# A nanobody interface with Anopheles odorant-binding protein 2

The target was odorant-binding protein 2 from the mosquito Anopheles. Its site combined helical residues, including F42, F67, V74 and W99, with the N-terminus, a loop at I63 and P64, and the C-terminal tail from E105 to F110.

Target sequence: MEQFRSECLRETGTTDDQIEQFNSPQSVQASHELRCYMYCMFRLHNVTRPNGELDLIDVYHAIPKQFNSIAMKVLAKCNKSTEPISDACERAYSHHRCWKETEPEHYHLF

Starting nanobody: EVQLQASGGGLVQAGGSLRLSCAASGRISYNWQIAWFRQAPGKEREFVTAILGSGVVLSYTDSVKGRFTISRDNAKNTVYLEMNSLKPEDTAVYYCATVELPLGFLGYEAKDYEYWGQGTQVTVSS

Predicted starting complex, target first:
Amino acid sequence: MEQFRSECLRETGTTDDQIEQFNSPQSVQASHELRCYMYCMFRLHNVTRPNGELDLIDVYHAIPKQFNSIAMKVLAKCNKSTEPISDACERAYSHHRCWKETEPEHYHLF
Amino acid sequence: EVQLQASGGGLVQAGGSLRLSCAASGRISYNWQIAWFRQAPGKEREFVTAILGSGVVLSYTDSVKGRFTISRDNAKNTVYLEMNSLKPEDTAVYYCATVELPLGFLGYEAKDYEYWGQGTQVTVSS
């Protein structure tokens, strides 16, 4: 897990400060680097298809089973928000933004 | 594999203070959530507060806000609960628990946590 985070920070040029700023309760803004960090983390967790789309079944199973009800809620609500987006980094960000807007007290970017 | 050991409980008069410790053996990284729960007699386990492996402190349950403080000592792999202005209602067995959160949802209920320490008894006399 820590290896994935370190690799994605290095690959995208994202900083810890950018992640911390995104975790502020009112923040929904993300730089291009941070959006690509979100995609990199999905990719390393093996929840992406070869074309860069999220496999929502794989995402559901990558979330610990203790959080199944929250996961089902956000994935069901947020799956449509990404359909018109073709860029993998922008698509990953759209999922994260929607998750944060749907469950602000449960969401945290690692 | 993580093992947790909670300690520091005891008997204290109302208005007093205690410091609980949760020592972890095994690897705790940035994406782990470490929480304190408590269970009063005849009640279910209640979330008290939590801290992330990164050091970010999360919410406190309303009844302890301003009186309890969670902190972490990175060098000792230990999480602390500083309890001040103790009330008889704080009497409970206190547990620490943790879970790994790779795709980032925070847990606030006992069922959200995978690894549990043995409890430490806190008794506050009036």

Numbering ran sequentially along each chain and did not follow an antibody scheme. All structures and outcomes came from computation, and none was measured at the bench. Each variant was made from the best design so far, the incumbent, and compared with it.

## CDR3 and the target's helices

The first variant combined L103F and G107L in CDR3 and was predicted to stabilize the complex. L103 had rested against the target's F42, A62 and I63, whereas phenylalanine met F42, H45 and V47. The new L107 lay against the target's F67, which glycine had only grazed. Added nonpolar surface probably outweighed some contacts lost nearby, though neither swap could be credited alone. Both were carried forward.

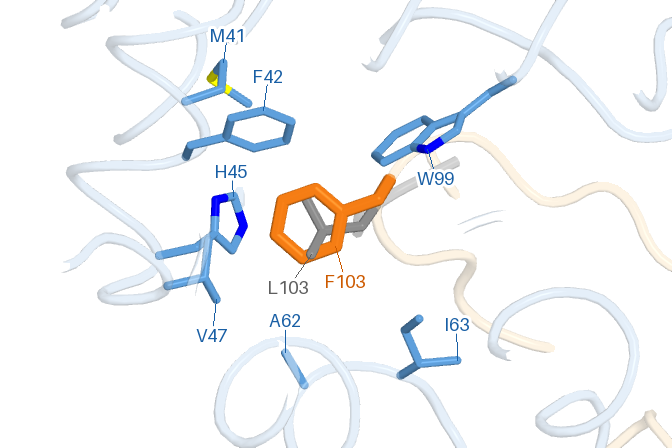
L103F is shown with the old side chain in gray, the new one in orange, and target residues including F42, H45 and V47 in blue. Here and below, any dashes link polar atoms that lie close in one sampled model; some don't hold up in repeat predictions, and the text doesn't count them.

F105Q was predicted to be severely damaging and was discarded. The phenylalanine had nestled among the target's I63, A71, V74 and W99, while glutamine touched only F67. This single swap suggested that a polar amide was a poor substitute for a ring in such hydrophobic surroundings.

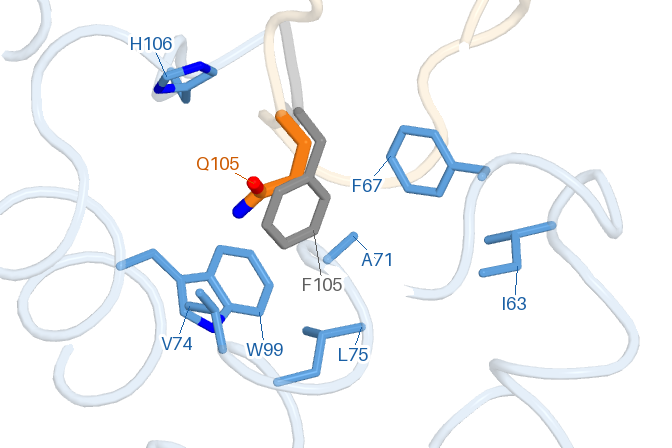
F105Q is shown among target residues including I63, F67, V74 and W99.

## The three loops around the site

Pairing N31V in CDR1 with G104E in CDR3 was expected to hurt greatly, so the incumbent stayed. N31 had touched the target's M1 and F110, and G104 had formed a backbone hydrogen bond with the target's H108. The variant could not be placed reliably, leaving no new contacts to inspect. Glutamate may have been too bulky, or its charge too costly, where the two backbones met.

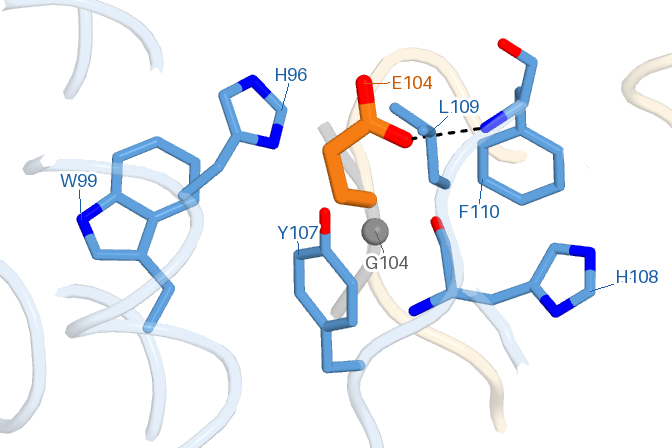
G104E is shown near the target's H96, W99, Y107 and H108.

The calculation strongly disfavored G53R with L107Y, and neither was kept. G53 in CDR2 had made no lasting contact, while L107 had leaned on the target's F67. Both swaps added bulk, so crowding was plausible, but no dependable structure emerged to show a cause.

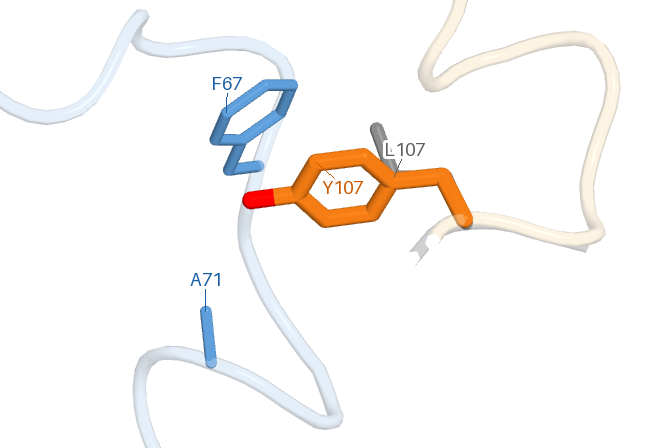
L107Y is shown beside the target's F67 and A71.

The CDR1 variant Y30A with N31E was expected to be a much weaker binder and was dropped. Y30 had hydrogen-bonded to the backbone of the target's M1 and covered M1, E2, R5 and F110, with the binder's N31 alongside. The new binding arrangement was uncertain. Loss of the ring, or a negative charge near the target's E2, could have been responsible.

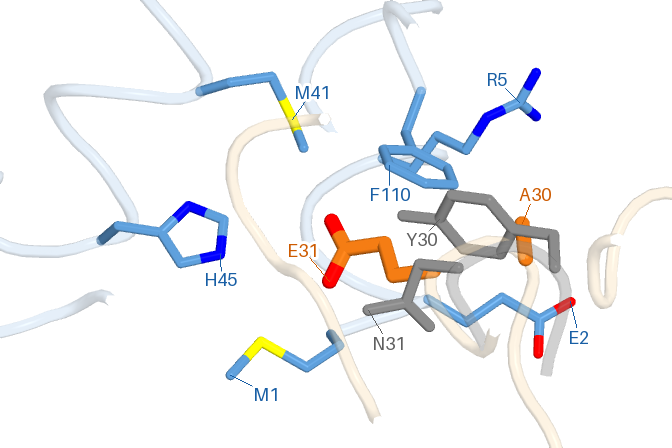
Y30A and N31E are shown with the target's M1, E2, R5 and F110.

## The flanks of CDR3

P102Y with E109D was predicted to be highly advantageous. Tyrosine retained proline's contacts with the target's I63 and P64 and also reached F67. Nearby, the binder's L101, F103 and F105 regained contact with the target's F67, I63 and I70, respectively. Binder position 109 had no persistent contact before or after, making the new ring the likelier cause, although it was not tested alone. Both swaps entered the incumbent.

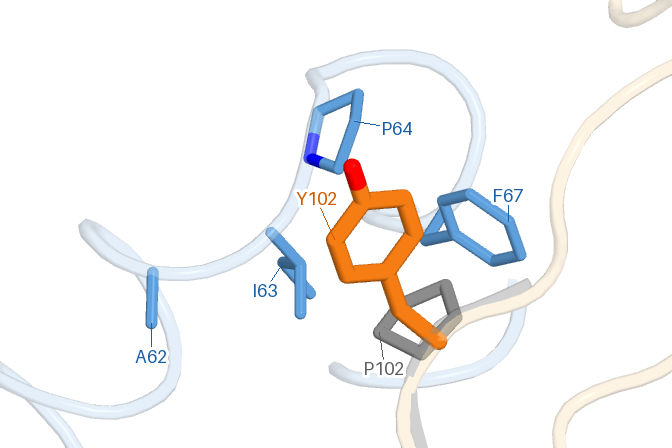
P102Y is shown against the target's I63, P64 and F67.

A110P with Y113F was predicted to be tolerated, with little change either way. Neither position engaged the target steadily in either form, which fitted the neutral result. The incumbent was retained.

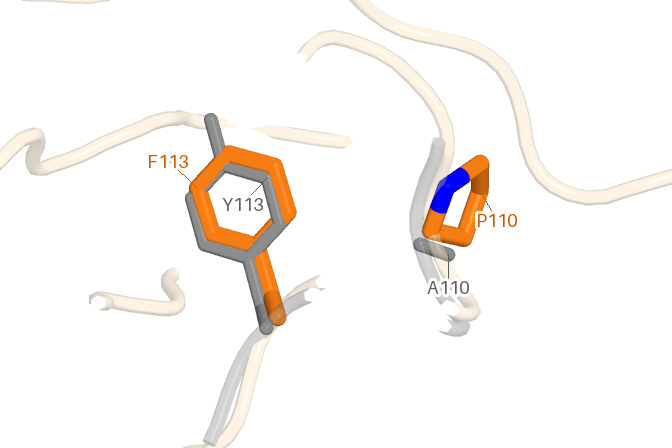
A110P and Y113F are shown with no target residue close enough to draw.

## Along the target's C-terminal tail

G104S was expected to help and was carried forward. Serine preserved the backbone pairing with the target's H108, added a hydrogen bond to that residue's backbone, and touched the target's W99 and Y107. The binder's Y102 lost contact with the target's I63, but a small hydroxyl side chain able to bond to the tail apparently more than compensated.

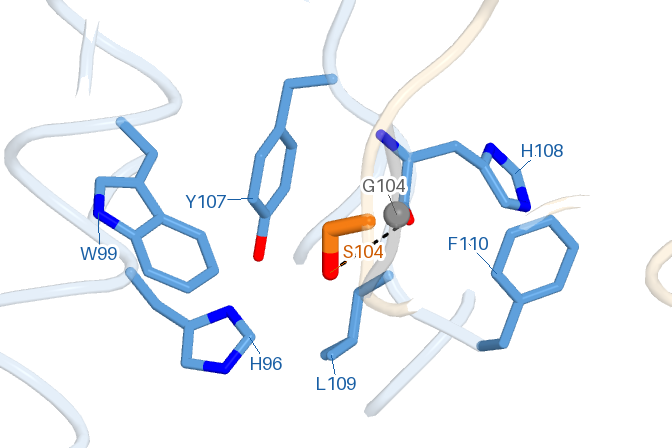
G104S is shown with the target's W99, Y107 and H108.

Together, L52T and L101Y were predicted to destabilize the complex severely and were rejected. L52 had lain against the target's H108 and F110, and L101 against its F67 and F110. No trustworthy model of the complex resulted. Threonine may have offered too little nonpolar surface beside the tail, or tyrosine too much bulk.

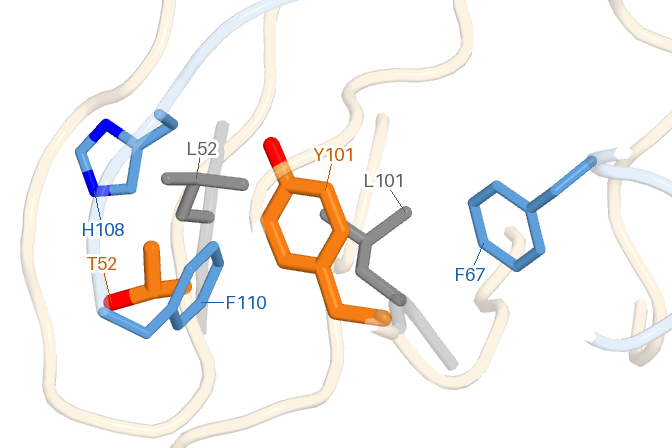
L101Y and L52T are shown around the target's F67, H108 and F110.

R27F with L106I was disfavored by the calculation, leaving the incumbent in place. Replacing R27 removed a salt bridge to the target's E2, which phenylalanine scarcely reached, although the binder's S29 gained a hydrogen bond to it. I106 kept leucine's backbone bond to the target's H106 and its contacts with H106, Y107 and H108. The lost charge pair was therefore the more evident explanation.

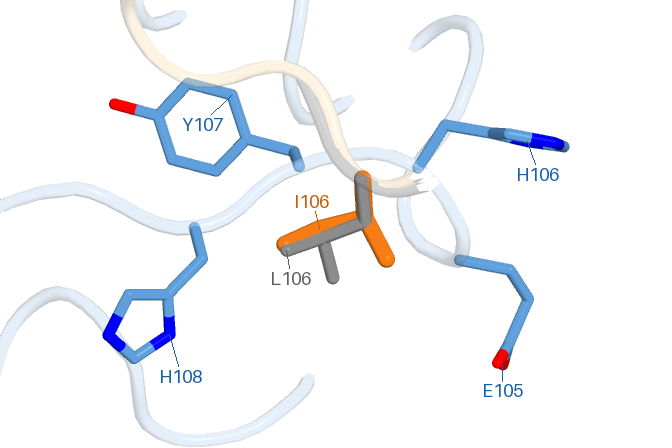
L106I is shown along the target's E105, H106, Y107 and H108.

A variant carrying L101I and S104D was expected to be a far weaker binder and was set aside. Isoleucine kept the same partners as leucine. Aspartate maintained the backbone pairing with the target's H108, but gave up serine's extra bond there and its contact with W99, instead touching L109 and bonding to the backbone of F110. Partly burying a carboxylate may have been costly, a reading also consistent with the earlier G104E variant.

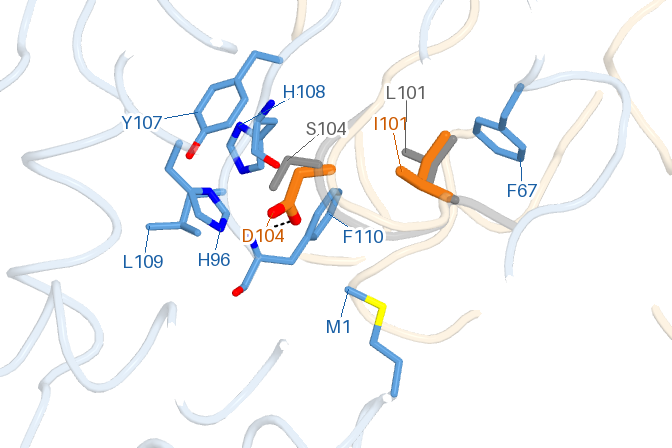
S104D and L101I are shown with target residues including F67, H108, L109 and F110.

## The CDR1 edge and the nonpolar contacts

S29R combined with F105Q was predicted to be very damaging and was not adopted. Arginine lay against the target's E2, which serine had only brushed. Q105 bonded to the backbone of the target's A71 but lost V74 and W99, while the binder's F103 lost the target's H45 and A62. Given the earlier result for F105Q alone, the missing ring probably accounted for much of the harm.

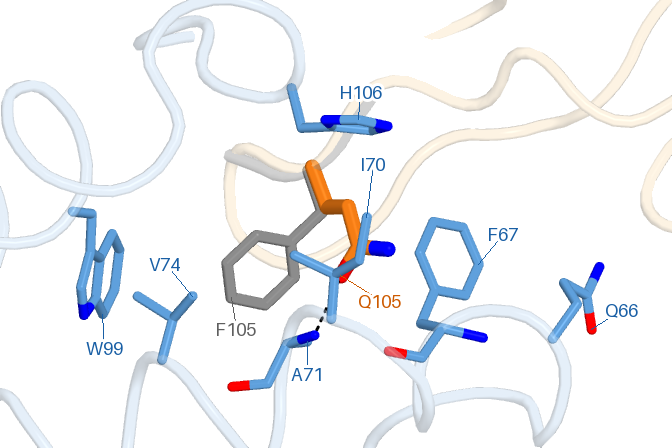
F105Q is shown with the target's F67, I70, A71, V74 and W99.

The pair S29H and L52T was expected to hurt substantially, and the incumbent stood. Histidine gained a hydrogen bond to the target's E2, but threonine lost leucine's contact with the target's H108, keeping only F110. Both variants containing L52T had now fared badly, which suggested a role for the leucine without isolating it.

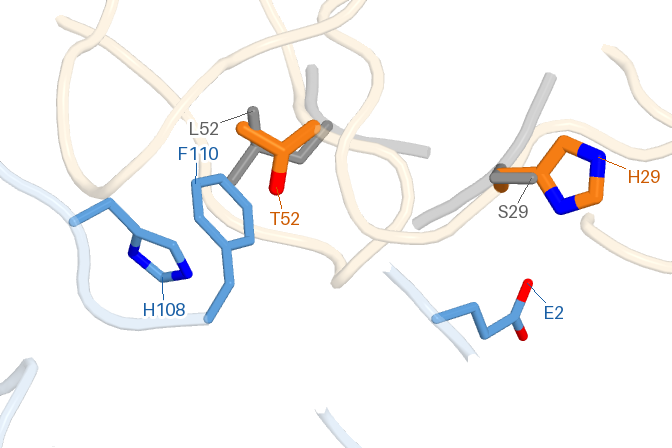
L52T and S29H are shown with the target's E2, H108 and F110.

## CDR3 from base to tip

E100Q was predicted to be essentially neutral and was not carried forward. Glutamate and glutamine both merely skimmed the target's F67, so the charge seemed to matter little.

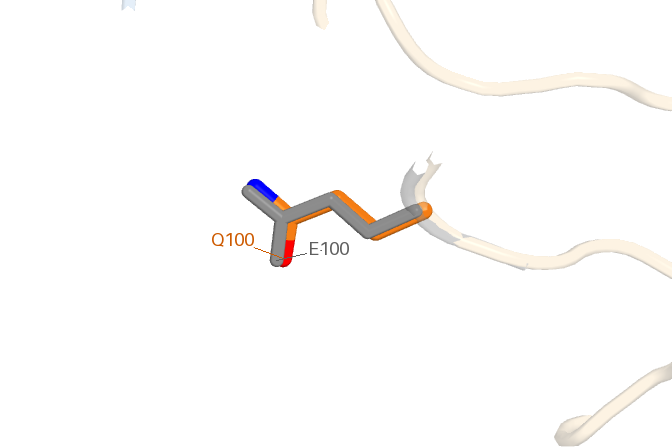
E100Q is shown with no target residue near enough to appear.

F103I with F105P was heavily disfavored by the calculation and was discarded. F103 had occupied a patch formed by the target's F42, H45, V47, V59, A62 and I63, and F105 another that included F67, V74 and W99. The variant had no reliably modelled position. It removed both rings, and proline may also have distorted the loop.

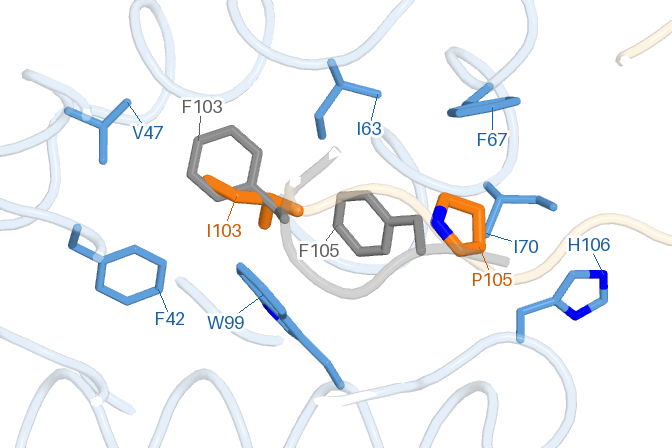
F103I and F105P are shown among the target's F42, V47, I63, F67 and W99.

## Contacts with the target's two ends

Introducing L106A and D112S was predicted to destabilize the complex greatly, so neither was retained. Alanine kept the backbone bond to the target's H106 but lost leucine's packing against H106, Y107 and H108. Serine, like aspartate, touched the target's Q66. The binder also lost the R27 salt bridge and the extra S104 hydrogen bond. Backbone pairing along the tail appeared to need side-chain support.

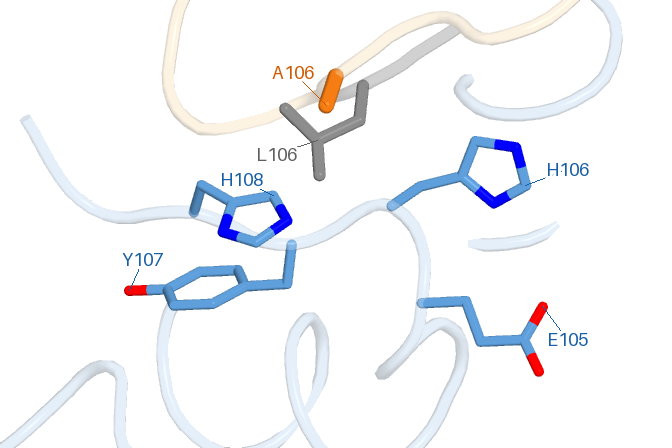
L106A is shown beside the target's H106, Y107 and H108.

With Y30N and Y108N, the nanobody was expected to bind much more weakly, and the incumbent remained. Y30 had bonded to the backbone of the target's M1, and Y108 to that of its E105, each also covering nearby residues. The asparagines made only glancing contact, and the binder's R27 salt bridge disappeared. Their short amides probably lacked the reach and surface of tyrosine.

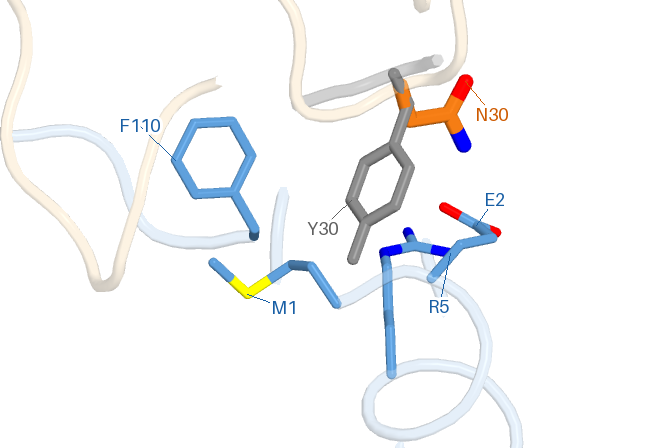
Y30N is shown near the target's M1, E2, R5 and F110.

## The interface as a whole

The best design carried P102Y, L103F, G104S, G107L and E109D. It was expected to be a much stronger binder than the starting nanobody, and its interface was predicted with confidence.

Final sequence: EVQLQASGGGLVQAGGSLRLSCAASGRISYNWQIAWFRQAPGKEREFVTAILGSGVVLSYTDSVKGRFTISRDNAKNTVYLEMNSLKPEDTAVYYCATVELYFSFLLYDAKDYEYWGQGTQVTVSS

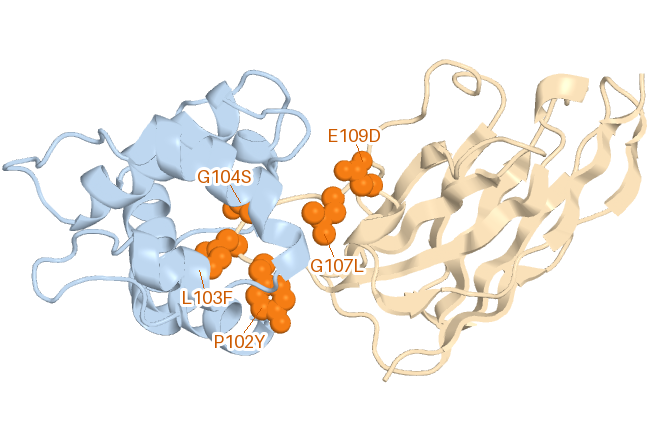
The final complex is shown with the target in pale blue, the binder in pale orange, and side chains that differ from the start as orange spheres.

The predictions favored a binder whose CDR3 laid aromatic rings on the target's nonpolar surfaces: Y102 by P64 and F67, F103 between F42 and I63, and F105 against V74 and W99. Of these, only F105 was tested alone. The binder's L101 and L107 added hydrophobic cover over the target's F67.

Along the target's tail, the calculation preferred backbone pairing through binder positions 104 and 106, with a small, neutral hydrogen-bonding serine at 104 and leucines at 52 and 106. At the edges it favored keeping the binder's Y30 and Y108, and R27 opposite the target's E2, although that evidence came from paired swaps. Binder positions 100, 110 and 113 tolerated the changes tried. The predictions argued against glutamine or proline at 105, acidic side chains at 104, and shortening the leucines and tyrosines that covered the target's two ends.